The target is a DUF6894 domain-containing protein from Microvirga, and the binder is an antibody Fv.

Target sequence: MRYYFHLVSDQTQFLDHTGLDIPDLATAKDEVQNTLAQLRRTMDDVEDWAGWRLEVVSSEGSLLCSVSLMATVH

Starting design: VH: DVQLKQSGPGLVQPSQSLSITCTVSGFSLSNNVIHWVRQSPGKGLEWLGVIYRKGRTDYNAAFISRLTISKDNSKSQVFFKMNSLQANDTGIYYCGREVGPAARLYWGQGTSVTVSS VL: DIQMTQTTSSLSASLGDRVTISCRASQDISRRLNWYQQKPDGTVKLLIYYASNLESGVPSRFSGSGSGTDYSLTISNLEQEDIATYFCQQGLELPFTFGGGTKLEIK

Backbone model:
């Protein structure tokens, strides 16, 4: 199934118009963590993460997750 | 519509500096991340460094002492400067736009660099 | 650093053939594996991203597969324009690292 990885804030959004074909739901859930790590690396400082969320949506419109870039999981 | 166009000298004397300008269009440098990669006969493709949205940089440890990456967001230009070139620095130098997902790269046309003996 | 290995450095095949190019990572890269085509003039273009996703504008005769440490690029129905060198790249962590390349020649 194709999933879209949107980067959103209250004022601005960067919509993913390309998406990823991901083989199954378990892989899609795992990819959320890798995508967060990539976004955190490419957004210069931790202060730049504030107010931003990763929203992952299926091609059928189902919301898989909505996660703050400030969320920390150990 | 999205392009990375490179300019800079193709022939460099030993111990001289290499300067390449990567001019981008179809996207904003302030919202994008630009990498530099080279291809040499001896080592193939090597990642050299990256400049982030606000100008922070990371460098390959082997190049950090002689490599500087900078940019001017208003001019849509990224600048690559490497000092003290030697013969084994001969190769093709590329700028590349990182795009998620998978940190895939969209490449400039390349700058062929020859360090003459 | 993550090492990327392409064991086949050159490959010779006929027009219309199907070829598979392998790429192995020294550790699990979670499908963050991209394939590039480098033409003889040095131009590089993206073919496949995230192991199996076809880049827009790339012919459907190109496909990618794999997970974990083992990945492959398949080119079916080879055409003259497919004469190039093919590289894999891991996009999990810096430094980004590349396979040694596979040069494809057509008989």
């Amino acid at each position: 199934m194709r999933y879209y990885f949107h980067l959103v804030s209250d004022q601005t959004q960067f919509l993913d118009h390309t998406g990823l074909d991901i083989p199954d739901l378990a892989t899609a859930k795992d990819e959320v963590q890798n995508t967060l790590a990539q976004l955190r690396r490419t957004m210069d400082d931790v202060e730049d993460w504030a107010g931003w969320r990763l929203e992952v949506v299926s091609s059928e419109g189902s919301l898989l997750c909505s996660v703050s870039l400030m969320a920390t999981v150990h | 519509d999205v392009q990375l166009k490179q300019s800079g000298p193709g022939l460099v004397q030993p111990s001289q500096s290499l300067s390449i300008t990567c001019t981008v269009s179809g996207f904003s440098l302030s919202n994008n991340v630009i990498h530099w990669v080279r291809q040499s006969p001896g080592k193939g493709l090597e990642w050299l460094g990256v400049i982030y949205r606000k100008g922070r940089t990371d460098y390959n440890a082997a190049f950090i002492s002689r490599l500087t990456i900078s940019k001017d967001n208003s001019k849509s230009q990224v600048f690559f400067k490497m000092n003290s070139l030697q013969a084994n620095d001969t190769g093709i130098y590329y700028c590349g736009r990182e795009v998620g997902p998978a940190a895939r790269l969209y490449w400039g046309q390349g700058t062929s660099v020859t360090v003459s003996s | 650093d993550i090492q990327m290995t392409q064991t086949t450095s050159s490959l010779s095949a006929s027009l219309g053939d199907r070829v598979t190019i392998s790429c192995r990572a020294s550790q699990d890269i979670s499908r963050r594996l991209n394939w590039y085509q480098q033409k003889p003039d040095g131009t590089v273009k993206l073919l496949i991203y995230y192991a199996s996703n076809l880049e827009s504008g790339v012919p459907s005769r190109f496909s990618g597969s794999g997970s974990g440490t083992d990945y492959s690029l398949t080119i079916s129905n080879l055409e003259q324009e497919d004469i190039a060198t093919y590289f894999c790249q891991q996009g999990l962590e810096l430094p980004f690292t590349f396979g040694g390349g596979t040069k494809l020649e057509i008989k």

The site runs from a hydrophobic patch around L20, along a helix bearing E31, N34, Q38, R41 and T42, to an acidic stretch with D44, D45 and D48. Binder residues carry H: for the heavy chain or L: for the light, and target residues have no prefix. Numbering is sequential along each chain, not by an antibody scheme.

All structures and binding outcomes here are computed, not measured. Each design edits the template, the best design so far.

## Design 1

H:R53, in CDR-H2, hydrogen-bonds to D44 through its backbone. Is predicted binding with H:R53->M better, worse or a tie?

Result: A tie, so the template stays. Methionine keeps the backbone bond, which suggests that the positive charge here is dispensable.

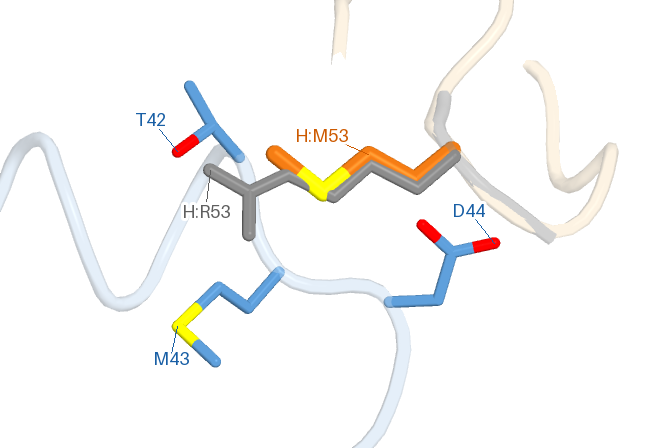
H:R53->M near T42, M43 and D44, with the old side chain gray, the new one orange and target residues blue. Each close-up shows one of several predicted models, with close polar atoms joined by dashes; some don't hold up in repeat predictions, and the text doesn't count them.

## Design 2

H:V33 rests against T42, and the framework residue L:Y49 against L20. Is H:V33->S/L:Y49->H a predicted improvement or a regression?

Result: A regression. Both new side chains only graze their partners, and the CDR-H2 bonds around D44 rearrange. Lost hydrophobic packing is a likely cause, though neither edit can be blamed alone.

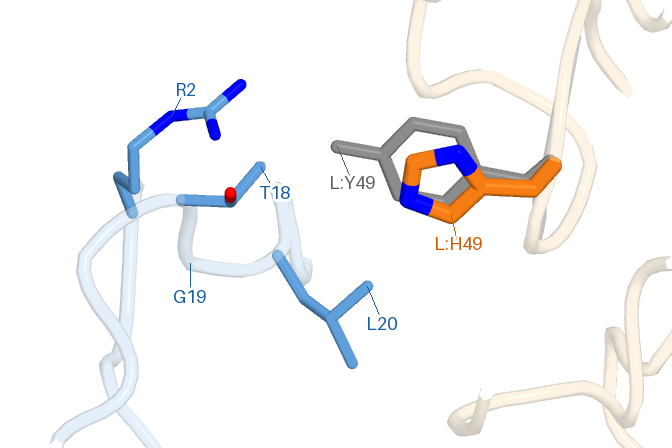
L:Y49->H beside T18, G19 and L20.

## Design 3

Return to H:R53 and its backbone bond to D44. Would H:R53->V tighten or loosen the modelled grip?

Result: Loosen it greatly, leaving no reliable bound arrangement. Since unbranched methionine is tolerated, valine's branching next to the backbone may disturb the loop's shape.

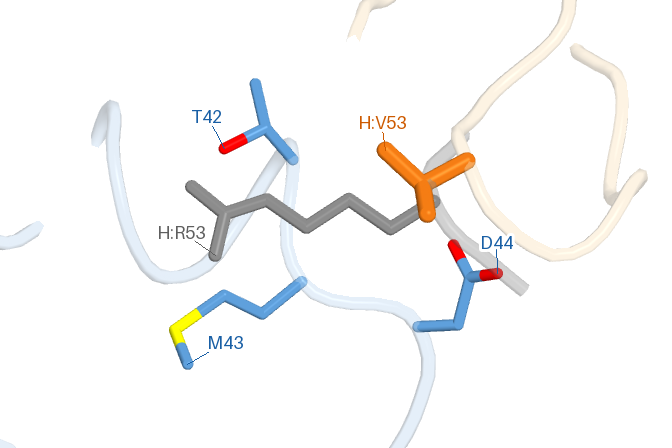
H:R53->V near T42, M43 and D44.

## Design 4

H:Y52 lies against R41 and T42. With H:Y52->D, is the binder expected to hold on as well as before?

Result: No, it holds on less well. The ring's packing disappears, and H:R53 and H:K54 lose their backbone bonds to D44. The aspartate sits close to D44, so repulsion probably adds to the cost, despite new salt bridges nearby.

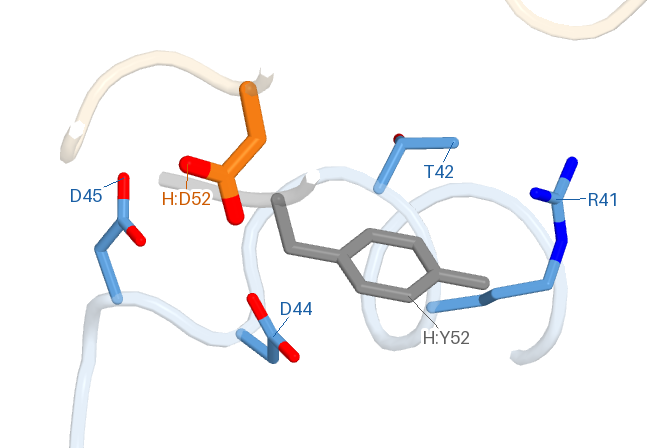
H:Y52->D with R41, T42, D44 and D45.

## Design 5

H:Y52 meets R41 and T42, while the H:R53 backbone bonds to D44. Which tag fits the prediction for H:Y52->R/H:R53->N: better, worse or tie?

Result: Worse, by a wide margin. H:R52 bonds to the R41 backbone and lies against T42 and D44, and H:N53 keeps the backbone bond. These reasonable-looking contacts do not explain the drop.

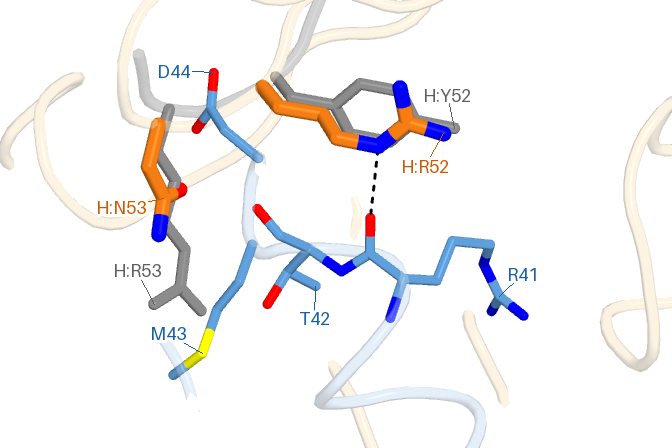
H:Y52->R/H:R53->N beside the stretch from R41 to D44.

## Design 6

H:E98, in CDR-H3, forms a salt bridge with R41 and a hydrogen bond to Q38, while L:F96 only brushes R41. Does H:E98->L/L:F96->W bring an improvement or a regression in predicted binding?

Result: A large regression, with no dependable model of the complex. Leucine cannot supply the glutamate's polar interactions, and tryptophan may crowd R41, but their effects are not separated.

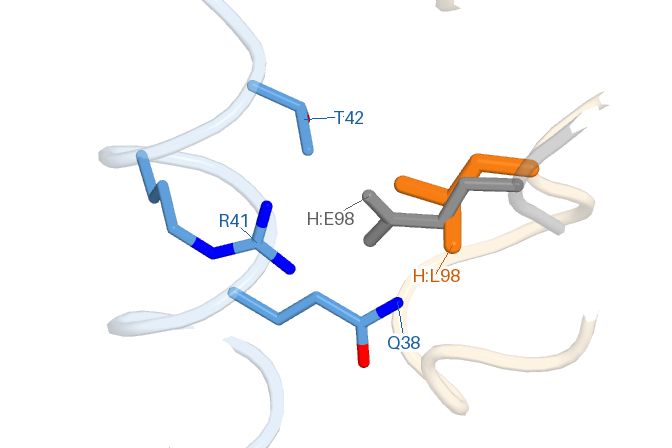
H:E98->L laid onto the template's pose, with Q38, R41 and T42.

## Design 7

H:Y52 leans on R41 and T42, and L:S30 scarcely reaches E31 and N34. Would H:Y52->E/L:S30->D tighten or loosen the computed grip?

Result: Loosen it sharply, and the binder's placement becomes uncertain. Each edit would put an acid near a target acid, D44 or E31, so repulsion is plausible.

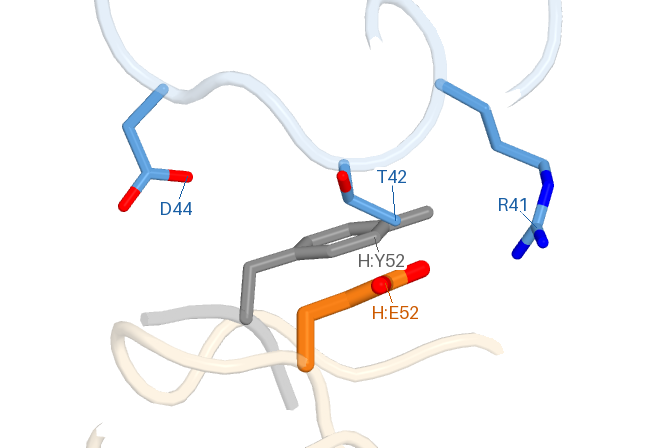
H:Y52->E near R41, T42 and D44.

## Design 8

H:G100 makes only glancing contact with Q38, and H:Y52 sits on R41 and T42. Is H:Y52->R/H:G100->R predicted to hold the target as well as the template does?

Result: No, far less well, and no trustworthy pose emerges. Replacing glycine may crowd or strain CDR-H3. Both designs containing H:R52 fare badly, though neither isolates it.

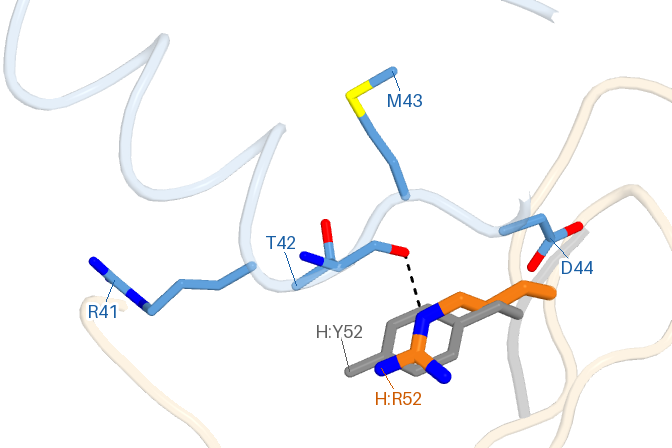
H:Y52->R with R41, T42, M43 and D44.

## Design 9

The template still has H:Y52 against R41 and T42, and L:S30 at the fringe of E31 and N34. Should H:Y52->L/L:S30->Y be tagged better, worse or tie for predicted binding?

Result: Better, and both edits enter the template. H:L52 nestles against T42 and D44, and H:Y30 reaches far enough to lie on N34. Both offer packing without charge, which may suit their acidic surroundings, but either could carry the gain.

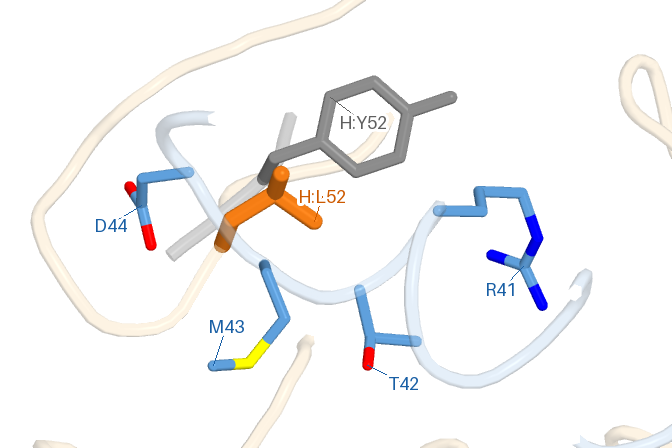
H:Y52->L with R41, T42, M43 and D44.

## Design 10

H:L52 now contacts T42 and D44, and H:E98 pairs with R41. In modelled binding, is H:L52->E/H:E98->Q an improvement or a regression?

Result: A severe regression, with no credible bound structure. The pair probably both puts a repelling charge beside D44 and removes the salt bridge to R41, which neutral glutamine cannot form.

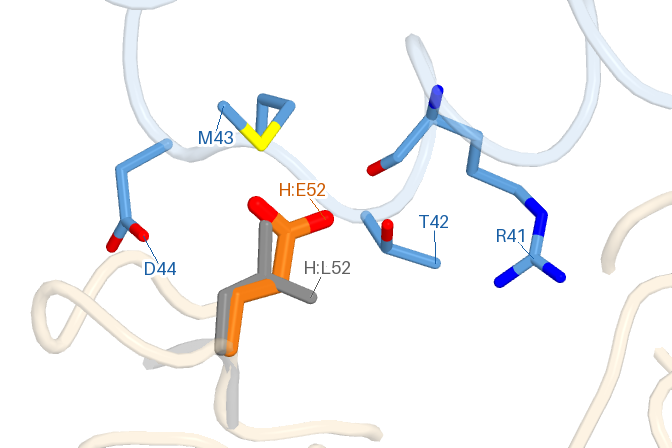
H:L52->E laid onto the template's pose, with R41, T42 and D44.

## Design 11

H:H35 skims R41, while H:R56 lies against D44 and shares backbone hydrogen bonds with it. Would H:H35->Q/H:R56->D be expected to tighten or loosen the grip?

Result: Loosen it. H:Q35 remains marginal, and H:D56 keeps its packing and its own backbone bond but brings negative charge close to D44. That reversal is the likelier cause, although it is not tested alone.

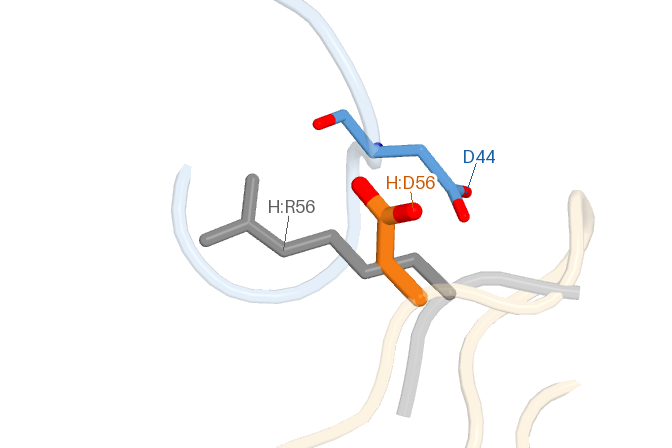
H:R56->D beside D44.

## Design 12

H:K54 touches D44, bonds to it through the backbone and forms a salt bridge with D48. H:A103 hardly meets Q38 and R41. Does H:K54->R/H:A103->P hold on as well as before in the prediction?

Result: Yes, and even better, so it becomes the template. H:R54 keeps the lysine's contacts and also pairs with D45, probably thanks to its broader charged group. H:P103 presses on Q38, while H:P101 gains contact with D16 and H:A102 with L20. Proline may steady CDR-H3, but the credit belongs to the pair.

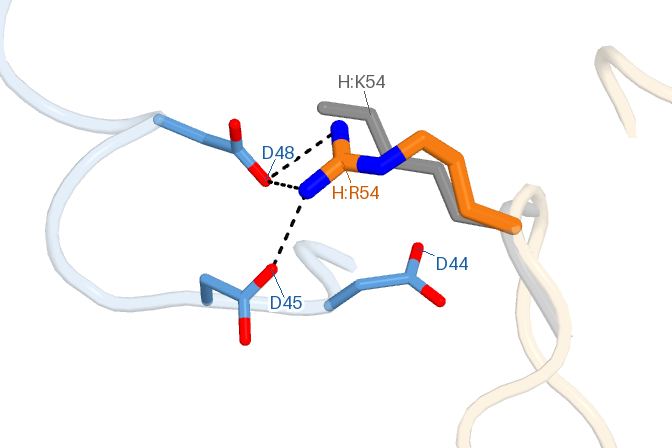
H:K54->R with D44, D45 and D48.

## Design 13

H:R54 bridges D45 and D48, and H:P101 sits among F5, D16 and L20. Is the predicted outcome of H:R54->K/H:P101->L better, worse or a tie?

Result: Worse. Lysine gives up the bridge to D45, and leucine keeps F5 but trades D16 and L20 for T35 and L39. H:N31 also loses F14, and L:Y49 loses T18. Either reduced charge pairing or shifted packing could be responsible.

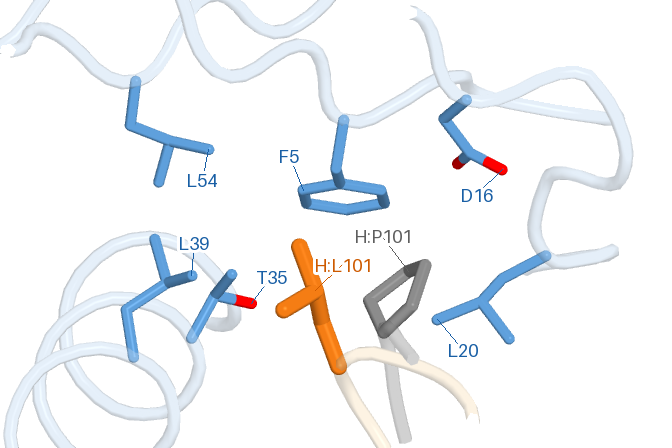
H:P101->L with F5, D16, L20, T35 and L39.

## Design 14

H:R104 lies at the edge of T18 and L20, and L:L94 rests on R41. Is H:R104->Y/L:L94->I an improvement or a regression in computed binding?

Result: Neither; it performs on par and is not carried forward. Tyrosine settles against T18, isoleucine keeps the R41 contact, and the L:L92 backbone gains a bond to Q38. Added contacts evidently need not bring a net gain.

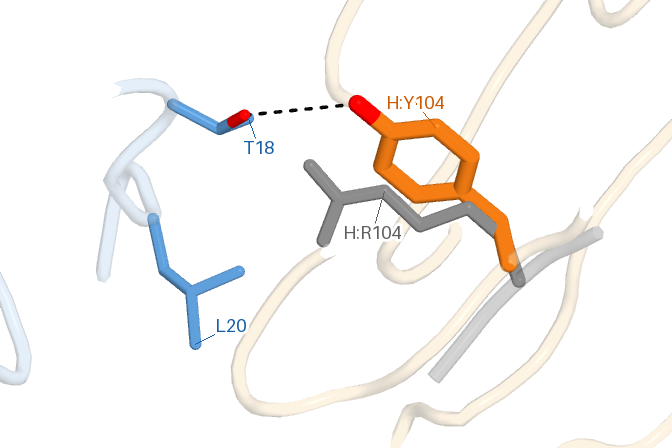
H:R104->Y beside T18 and L20.

## Design 15

L:R32, in CDR-L1, forms a salt bridge with E31, lies along N34 and Q38, and hydrogen-bonds to Q38. Would L:R32->E tighten or loosen the predicted grip?

Result: Tighten it, and the edit is kept. Its own contacts do not explain this: glutamate loses the arginine's interactions and sits near the like-charged E31. Elsewhere, H:E98 regains its bond to Q38, the H:A102 backbone bonds to E31, and L:R31 meets P23. Against that, L:Y50 loses its bond to E31, and packing on D16 and T18 is lost. Removing the long arginine may let CDR-H3 settle better against the helix.

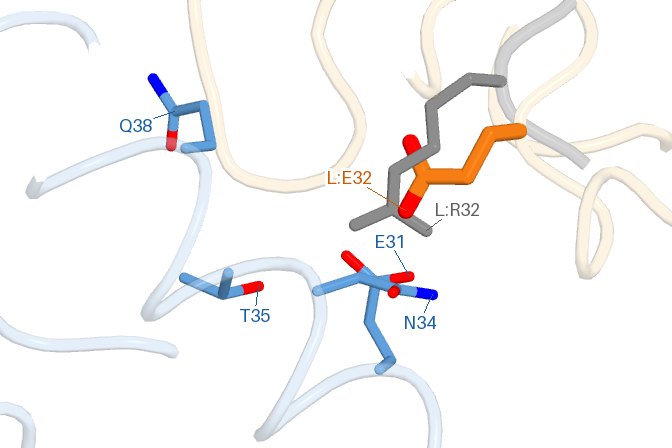
L:R32->E with E31, N34, T35 and Q38.

## What the predictions favor

The overall best is design 15, which carries H:Y52->L/H:K54->R/H:A103->P/L:S30->Y/L:R32->E. It is predicted to bind far better than the start, with a confidently modelled interface.

Final design: VH: DVQLKQSGPGLVQPSQSLSITCTVSGFSLSNNVIHWVRQSPGKGLEWLGVILRRGRTDYNAAFISRLTISKDNSKSQVFFKMNSLQANDTGIYYCGREVGPAPRLYWGQGTSVTVSS VL: DIQMTQTTSSLSASLGDRVTISCRASQDIYRELNWYQQKPDGTVKLLIYYASNLESGVPSRFSGSGSGTDYSLTISNLEQEDIATYFCQQGLELPFTFGGGTKLEIK

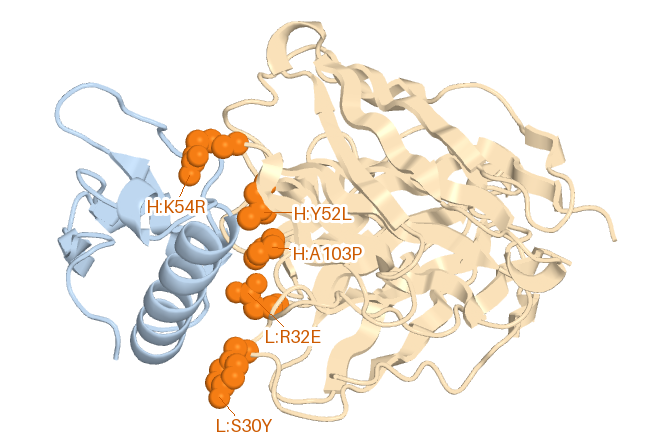
The final complex, with the target pale blue, the binder pale orange and side chains that differ from the start as orange spheres.

At the acidic stretch, the predictions favor a CDR-H2 whose backbone, from H:R53 to H:R56, hydrogen-bonds to D44. Positive side chains complete the fit, with H:R54 reaching D45 and D48 and H:R56 reaching D45. Position H:52 suits an uncharged packing residue such as leucine or tyrosine, and H:53 accepts a long arginine or methionine.

Along the helix, they favor the acid H:E98 facing R41 and Q38, with nonpolar support from H:V33 on T42, H:P103 on Q38 and leucine or isoleucine at L:94 on R41. Around L20, they favor hydrophobic cover from H:P101, H:A102, L:Y49 and L:Y50. Glutamate is preferred over arginine at L:32, the only gain traced to a single edit, though its cause is uncertain.

The predictions argue against aspartate at H:52 and valine at H:53, each tested alone. On the weaker evidence of paired edits, they also argue against other charges at H:52, an acid at H:56, a neutral residue at H:98, bulkier residues at H:100 or H:101, and smaller polar replacements for H:V33 and L:Y49.